The target was a ribonuclease P protein component from a Gammaproteobacteria bacterium: MVAEWSFPRTRKLRKPDEFGRVYRDNQHRVRGQYFTVLAFSRFREVDNNCAGDTIRQSIGVTRLGVVVSKKVSKLAVQRNRIKRLIRESFRHQDFLPKGVDFVVIAKPKASQASNEQLVKELTDLWKKVHRRCATYSSP

The starting design was a 65-residue minibinder: GLSPAARIARLRRRIRRFIDFLLPDDDETEEDEREKEALVDRALRRMLRSGNEDALYAIVYRLIQ

Predicted complex (target, then binder):
Amino acid sequence: MVAEWSFPRTRKLRKPDEFGRVYRDNQHRVRGQYFTVLAFSRFREVDNNCAGDTIRQSIGVTRLGVVVSKKVSKLAVQRNRIKRLIRESFRHQDFLPKGVDFVVIAKPKASQASNEQLVKELTDLWKKVHRRCATYSSP
Amino acid sequence: GLSPAARIARLRRRIRRFIDFLLPDDDETEEDEREKEALVDRALRRMLRSGNEDALYAIVYRLIQ
């Protein structure tokens, strides 16, 4: 029996409200020429009635949302190419923290860039956002 | 409470901010500005027709895709 576990796969952000949450509440934003990467660390506030305190717990798996709009390209093939490069770059990151919703948004210039240019920038952006997430989680 | 006109103005601003989030562009032109305002108008009309302000993210997201 082949186990269908998710270790090589990451859950996707699917619902518009999930994108809305990252828009409102992201803690980190890194920008490049072709993409913006946002990070929202998910915490559940748990009401501790015994002491009246609120506790934060990191929850869930890390997820990725991808935005490549028609303003980037009218051609579905081109939008799918860029989406694929984003997802592949994300899968190759060994260091991304747990409990984070990432959103990657393509800018119009991405349509004019080669695969090599896009992958190079994505790699740099993942390194930058990882450093920001590591520093943030160390209160 | 807000007047009806003030509520519409607030909705337009909320819609525009989310559009700016989904469509980042360092080199925005006057045509790009006009296109974004047209999207705001379309999203607002759909929200008012539906009567559901909680659908803002869904409506805008679908229009951009």

The site combined helical residues of the target (Pro16, Phe19, Gly20 and Tyr23), nonpolar strand residues (Leu38, Val67 and Ile105) and basic loop residues (Lys71 and Lys107). The binder's first helix laid Phe18, Phe21 and Leu22 across target Tyr23 and the strands, while its third helix set Tyr57, Ala58 and Tyr61 against the helical patch. Acidic side chains on the binder's first loop and second helix paired with target lysines. All structures described here were computed rather than measured, as was every gain, loss or retention of binding.

The first trial, P24E, lowered predicted affinity. Binder Pro24, in the loop after the first helix, had rested against target Ile105 and Lys107, whereas the mutant could not be placed reliably on the target. Although glutamate might seem a good partner for a lysine, it probably suited the neighboring isoleucine poorly, and it lacked the ring that restrains the backbone. The starting design remained the running best.

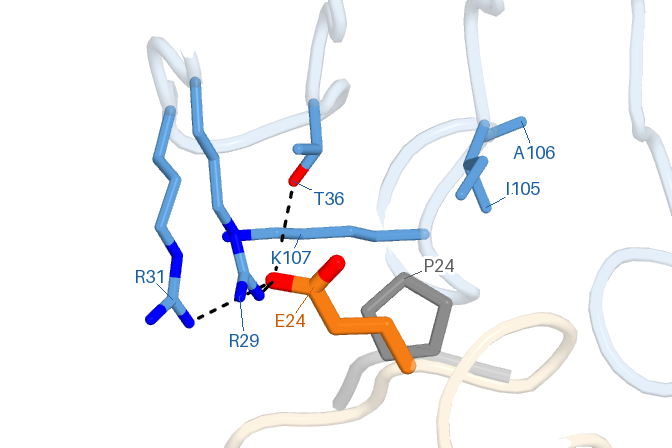
P24E is shown near target Thr36, Ile105 and Lys107, with the old side chain in gray, the new one in orange and target residues in blue. Here and below, any dashes link polar atoms that lie close in one sampled model; the description keeps to bonds found in a majority of the models.

With D27S, computed binding went down. Asp27, in the same binder loop, had formed a salt bridge with target Lys109, and no dependable model of the serine variant's complex emerged. Serine is polar but uncharged, so the loss of that attraction was a plausible cause. Asp27 was retained.

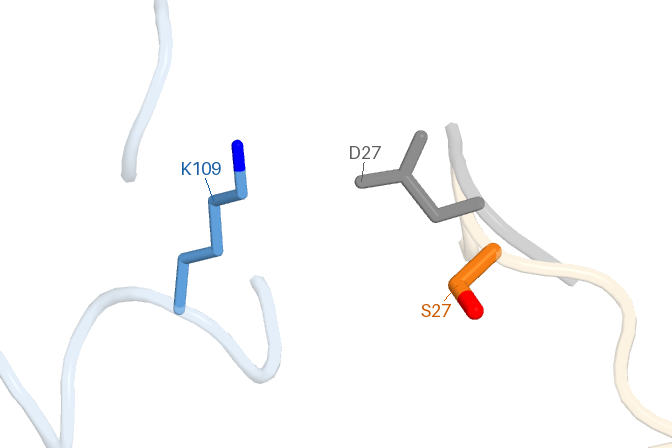
D27S is shown beside target Lys109.

Y57W underperformed in silico and was set aside. From the binder's third helix, Tyr57 had contacted target Pro16, Gly20, Tyr23 and Arg24, and had hydrogen-bonded to the arginine. A glycine leaves room on a helix surface for a flat ring, but the larger indole may have exceeded that room. Its actual placement remained uncertain.

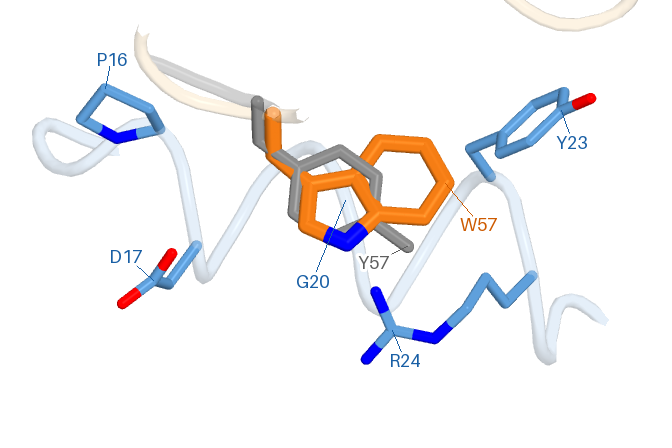
Y57W is shown against target Pro16, Gly20, Tyr23 and Arg24.

The triple mutation F18V/E35A/Y57V was predicted to be damaging. Binder Phe18 and Tyr57 had both leaned on target Tyr23, while Glu35, in the second helix, had paired with target Lys71. Valine has less reach than an aromatic ring and is less favorable in a helix, and alanine cannot form a salt bridge. Any of these losses could have mattered in a variant that gave no trustworthy complex, and none of the mutations was kept.

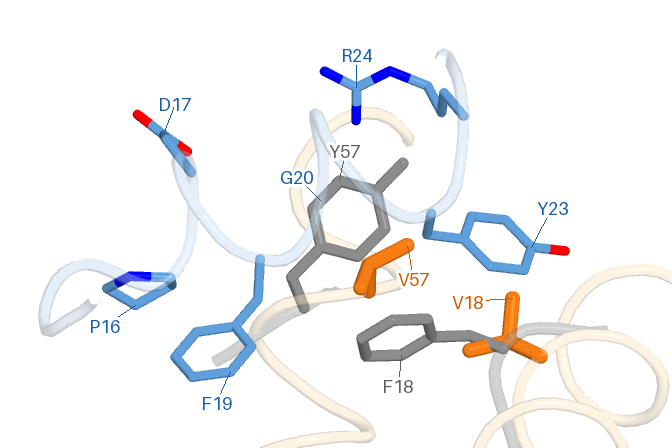
Y57V and F18V are shown with target Pro16, Phe19, Gly20, Tyr23 and Arg24.

L23M raised predicted affinity and became part of the running best. Leu23, at the end of the binder's first helix, had lain against target Lys71, and methionine kept the same partner. Its longer, unbranched chain may have fitted better along the hydrocarbon portion of the lysine, although the contacts alone did not account for the gain.

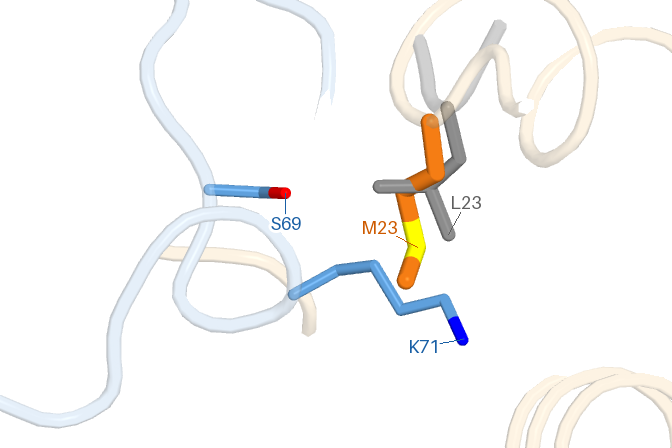
L23M is shown next to target Ser69 and Lys71.

On this new background, Y57F brought computed binding down, and the tyrosine stayed. The mutation preserved the ring that had covered the target helix around Gly20 and Tyr23, but removed the hydroxyl. Loss of the hydrogen bond to target Arg24 may have been costly in this setting, though the bound arrangement was too uncertain to confirm it.

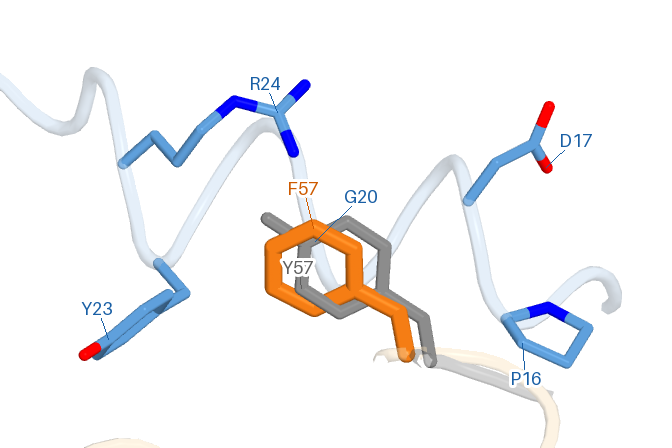
Y57F is shown facing target Pro16, Gly20, Tyr23 and Arg24.

Predicted affinity was far lower with P24Q/Y57F/Y61M, which was discarded. The mutations replaced the binder proline beside target Ile105 and Lys107, the tyrosine bonded to target Arg24, and the third-helix ring that had covered target Pro16 and Phe19. No convincing complex was obtained. The drop exceeded that of Y57F alone, perhaps because flexible methionine was a poor substitute for the broad face of Tyr61, but that mutation was not isolated.

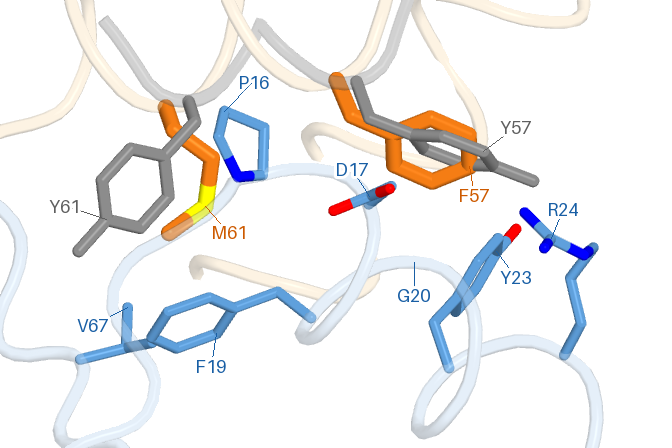
Y57F and Y61M are shown among target Pro16, Phe19, Tyr23, Arg24 and Val67.

F18M by itself underperformed the running best in silico and was not adopted. In that design, Phe18 of the first helix lay against target Gly20 and Tyr23. Methionine preserved the hydrophobic character but gave up a rigid aromatic surface, which may have mattered with the surrounding residues as they were. The model did not establish where the methionine would sit.

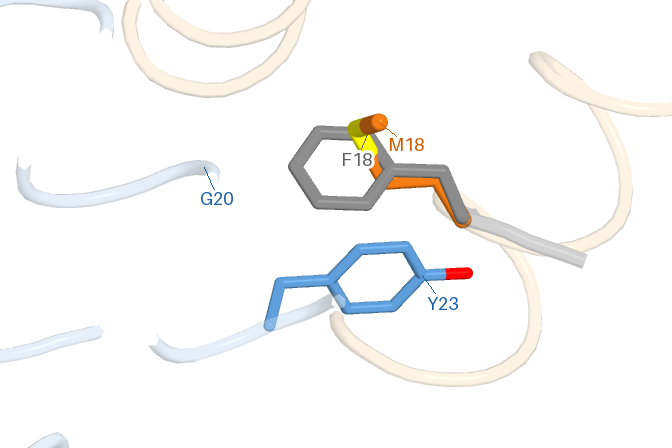
F18M is shown alongside target Gly20 and Tyr23.

For S50A/A55K/Y57F, computed binding went down, leaving the running best unchanged. Neither Ser50, in the binder's second helix, nor Ala55, in the following loop, had made lasting contact with the target, and the variant had no well-defined binding mode. Since Y57F had been unfavorable alone, the simplest reading was that these two mutations failed to compensate for it.

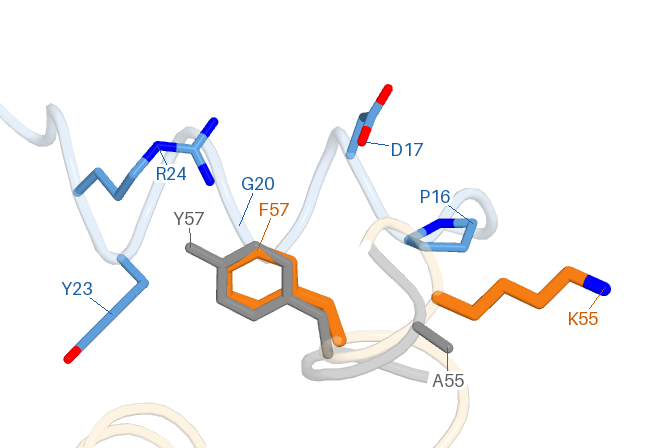
Y57F and A55K are shown with target Pro16, Gly20, Tyr23 and Arg24.

F18M/P24Q/Y57F outperformed the running best in silico, and all three mutations were carried forward with Met23. Binder Met18 kept the contact with target Tyr23 but not that with Gly20. Gln24 preserved the proline's contacts with target Ile105 and Lys107 and also reached the strand residue Thr36, to which it hydrogen-bonded. Phe57 stayed on target Gly20 and Tyr23, left Pro16 and Arg24, and picked up Phe19, a natural partner for a nonpolar ring.

The effects were not a simple repeat of the single trials, since F18M and Y57F had each lowered predicted affinity on the same background. Both residues adjoined target Tyr23, so a flexible methionine may have allowed the phenylalanine to settle differently. Alternatively, the glutamine's hydrogen bond may have paid for both changes. The gain could be assigned only to the combination.

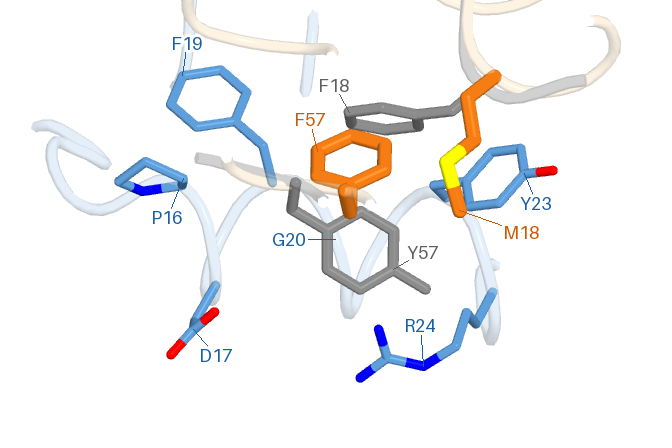
Y57F and F18M are shown around target Phe19, Gly20 and Tyr23.

I64E was predicted to be severely damaging and was rejected. Ile64, near the end of the binder's third helix, had only grazed target Ser69 and Lys70, yet the mutant could not be positioned with any assurance. Such light contacts did not explain so large a loss. The isoleucine may have supported the binder's own packing, or occupied a spot too sheltered for a charge despite the nearby lysines.

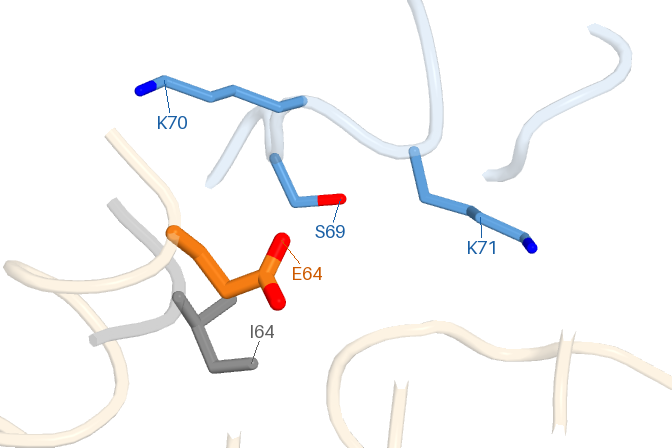
I64E is shown near target Ser69, Lys70 and Lys71.

Computed binding went up with R14E, which joined the running best. Arg14, on the binder's first helix, had no persistent partner on the target, and Glu14 merely brushed target Tyr23. No new salt bridge appeared. Replacing a positive charge with a negative one may have improved long-range attraction to this basic site, or eased repulsion within the binder's arginine-rich helix.

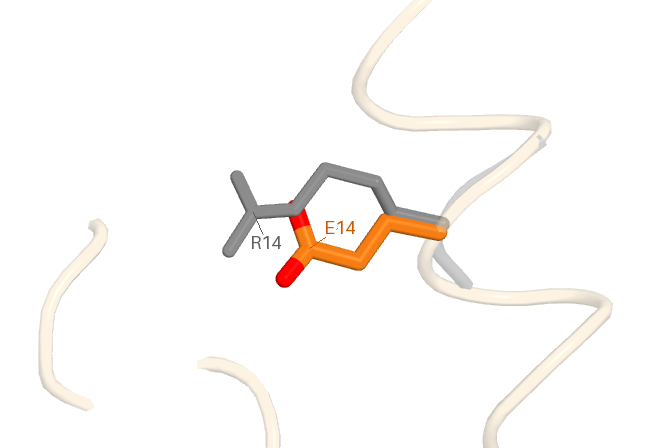
R14E is shown with no target residue close enough to be drawn.

D25V was predicted to be advantageous and was also kept. Asp25, in the binder's first loop, had touched target Pro108, whereas valine lay against target Lys71. Binder Met23 also regained its contact with that lysine, which had lapsed in the preceding design. The two nonpolar side chains probably sheltered the lysine's hydrocarbon stem while leaving its charged tip available to binder Asp32 and Glu35. Unlike Asp27, the aspartate removed here had formed no salt bridge.

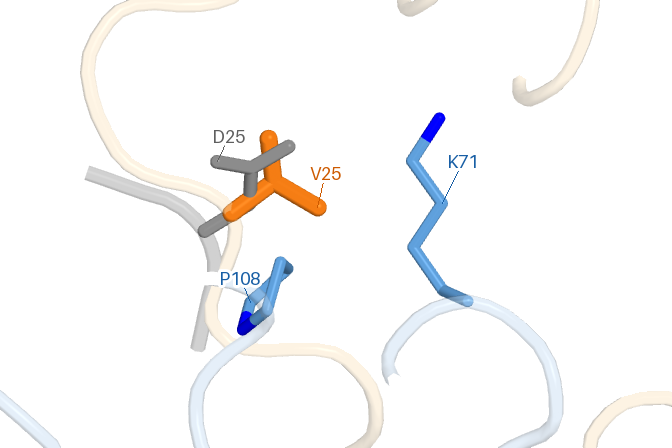
D25V is shown with target Lys71 and Pro108.

L22M gave lower predicted affinity, so the leucine remained. From the first helix, binder Leu22 had sat against target Val67, while methionine made only glancing contact with Val67, Ser69 and Ile105. Elsewhere, binder Ile64 settled onto target Ser69, and binder Gln65 gained a backbone hydrogen bond to target Lys70. These additions apparently did not make up for the snug fit of a branched side chain on the strand.

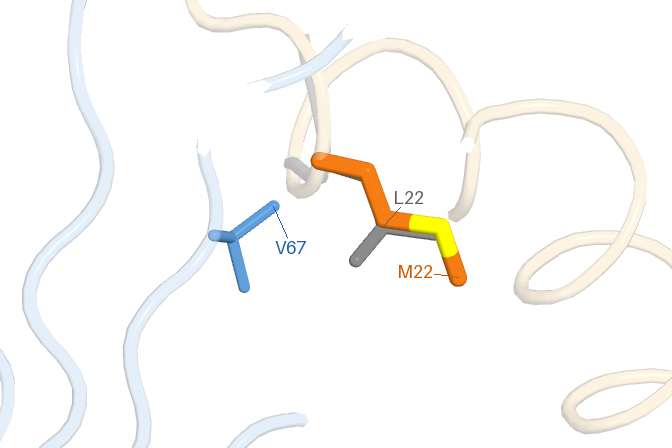
L22M is shown beside target Val67.

S50A was predicted to be tolerated, with essentially no change in binding. Neither serine nor alanine at this position in the binder's second helix engaged the target consistently. Alanine generally favors helices, but any such benefit went undetected, and the running best kept Ser50.

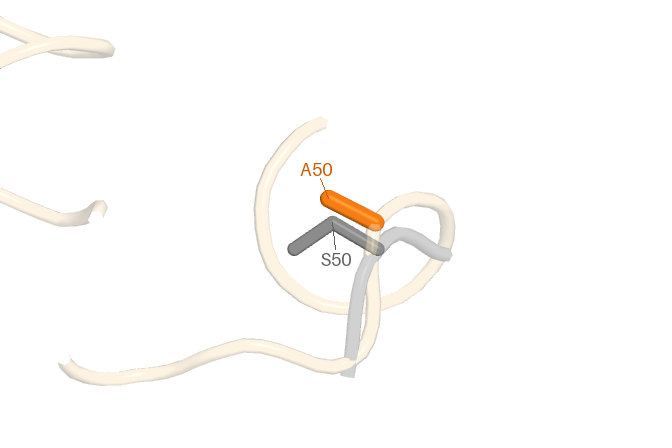
S50A is shown without target residues, as none lay near enough to draw.

P4S/A9R/R10E left computed binding about the same and was not carried forward. All three positions lay early in the binder's first helix and lacked stable target contacts before and after mutation. Binder Glu14 gained a hydrogen bond to target Tyr23, and binder Ile64 came to rest on target Ser69, but these extra contacts brought no net predicted benefit.

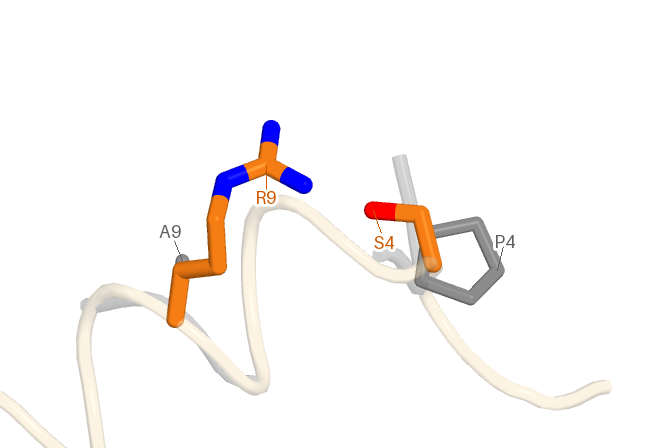
P4S and A9R are shown with no target residue within drawing range.

With M23E/Q24Y/V25L, predicted affinity fell steeply, and the running best stood. Binder Glu23 lay against target Ser69, giving up the methionine's contact with Lys71 without forming a salt bridge. Tyr24 still hydrogen-bonded to target Thr36 and touched Lys107 but lost Ile105, while Leu25 stayed on Lys71. The loss of nonpolar packing at binder positions 23 and 24 was a likely cause, although the mutations were not separated. Preserving the hydrogen bond was evidently insufficient.

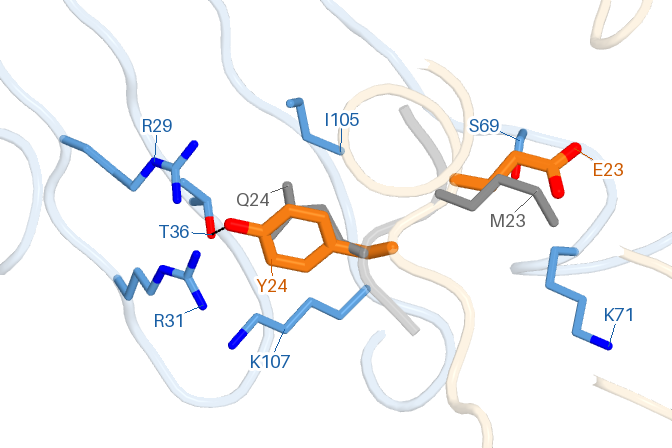
Q24Y and M23E are shown among target Thr36, Ser69, Lys71, Ile105 and Lys107.

A9R alone made no appreciable difference to predicted affinity, and Ala9 was retained. Neither side chain at this first-helix position held a contact with the target. Together with the earlier triple mutation containing A9R, this suggested that added positive charge was not penalized everywhere on the binder, and that its location mattered.

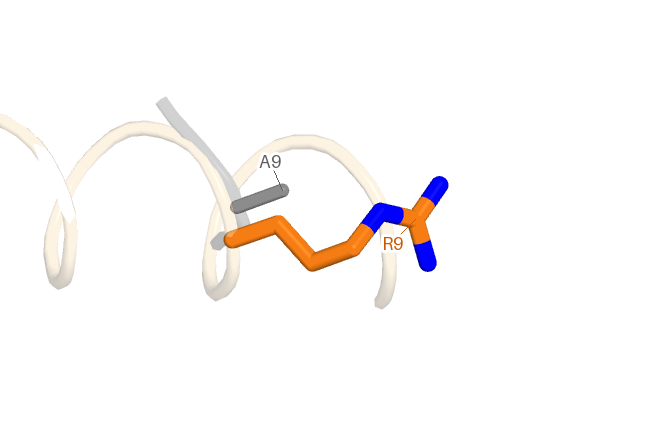
A9R is shown with no target residue near enough to appear.

F21L/L22V/R62S greatly underperformed in silico and was dropped. In the binder's first helix, Phe21 had spanned target Tyr23, Leu38 and Ile105, and Leu22 had covered Val67. Arg62, in the third helix, had only skimmed target Pro16. The variant yielded no reliable bound structure. Shrinking adjacent hydrophobic residues probably left the middle of the interface underfilled, although a contribution from R62S could not be excluded.

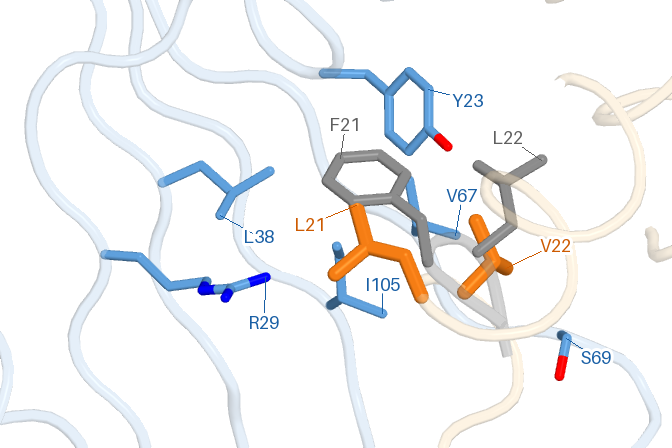
F21L and L22V are shown against target Tyr23, Leu38, Val67 and Ile105.

The best design overall carried R14E/F18M/L23M/P24Q/D25V/Y57F. Its interface was modelled with confidence, and its predicted affinity was far higher than that of the starting design.

Its sequence was: GLSPAARIARLRREIRRMIDFLMQVDDETEEDEREKEALVDRALRRMLRSGNEDALFAIVYRLIQ

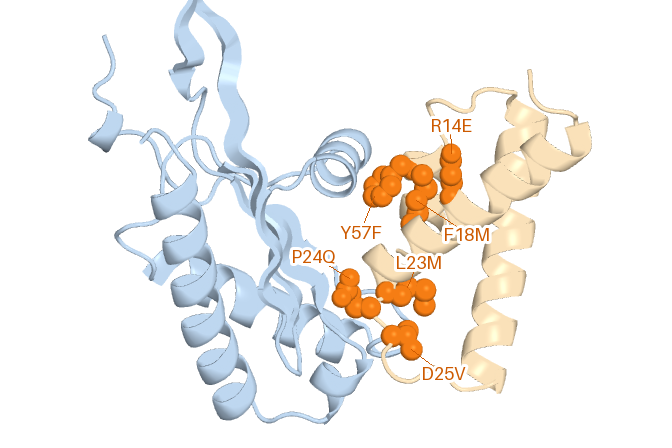
The whole final complex is shown with the target in pale blue, the binder in pale orange and the side chains that differ from the start as orange spheres.

Taken together, the predictions favored a binder with a closely fitted hydrophobic center. An aromatic ring at binder position 21 spanned target Tyr23, Leu38 and Ile105, and leucine at 22 covered Val67. Ala58 and Tyr61 met target Pro16, with the tyrosine also reaching Phe19. Around target Tyr23, methionine at 18 and phenylalanine at 57 were favored only when introduced together with glutamine at 24, which hydrogen-bonded to target Thr36 while maintaining contact with Ile105.

At the basic edge of the site, the predictions favored both packing and charge pairing: nonpolar Met23 and Val25 against target Lys71, acidic Asp32 and Glu35 paired with its charge, and Asp26 paired with target Lys107. They also favored keeping aspartate at 27 and placing glutamate at 14, while the mutations tried at 4, 9, 10 and 50 mattered little. They disfavored glutamate at 24 or 64 despite nearby lysines, tryptophan at 57 and methionine at 22, as well as combinations that cut the central hydrophobic residues down to smaller ones, removed the ring at 61, or brought charge and bulk into positions 23 to 25.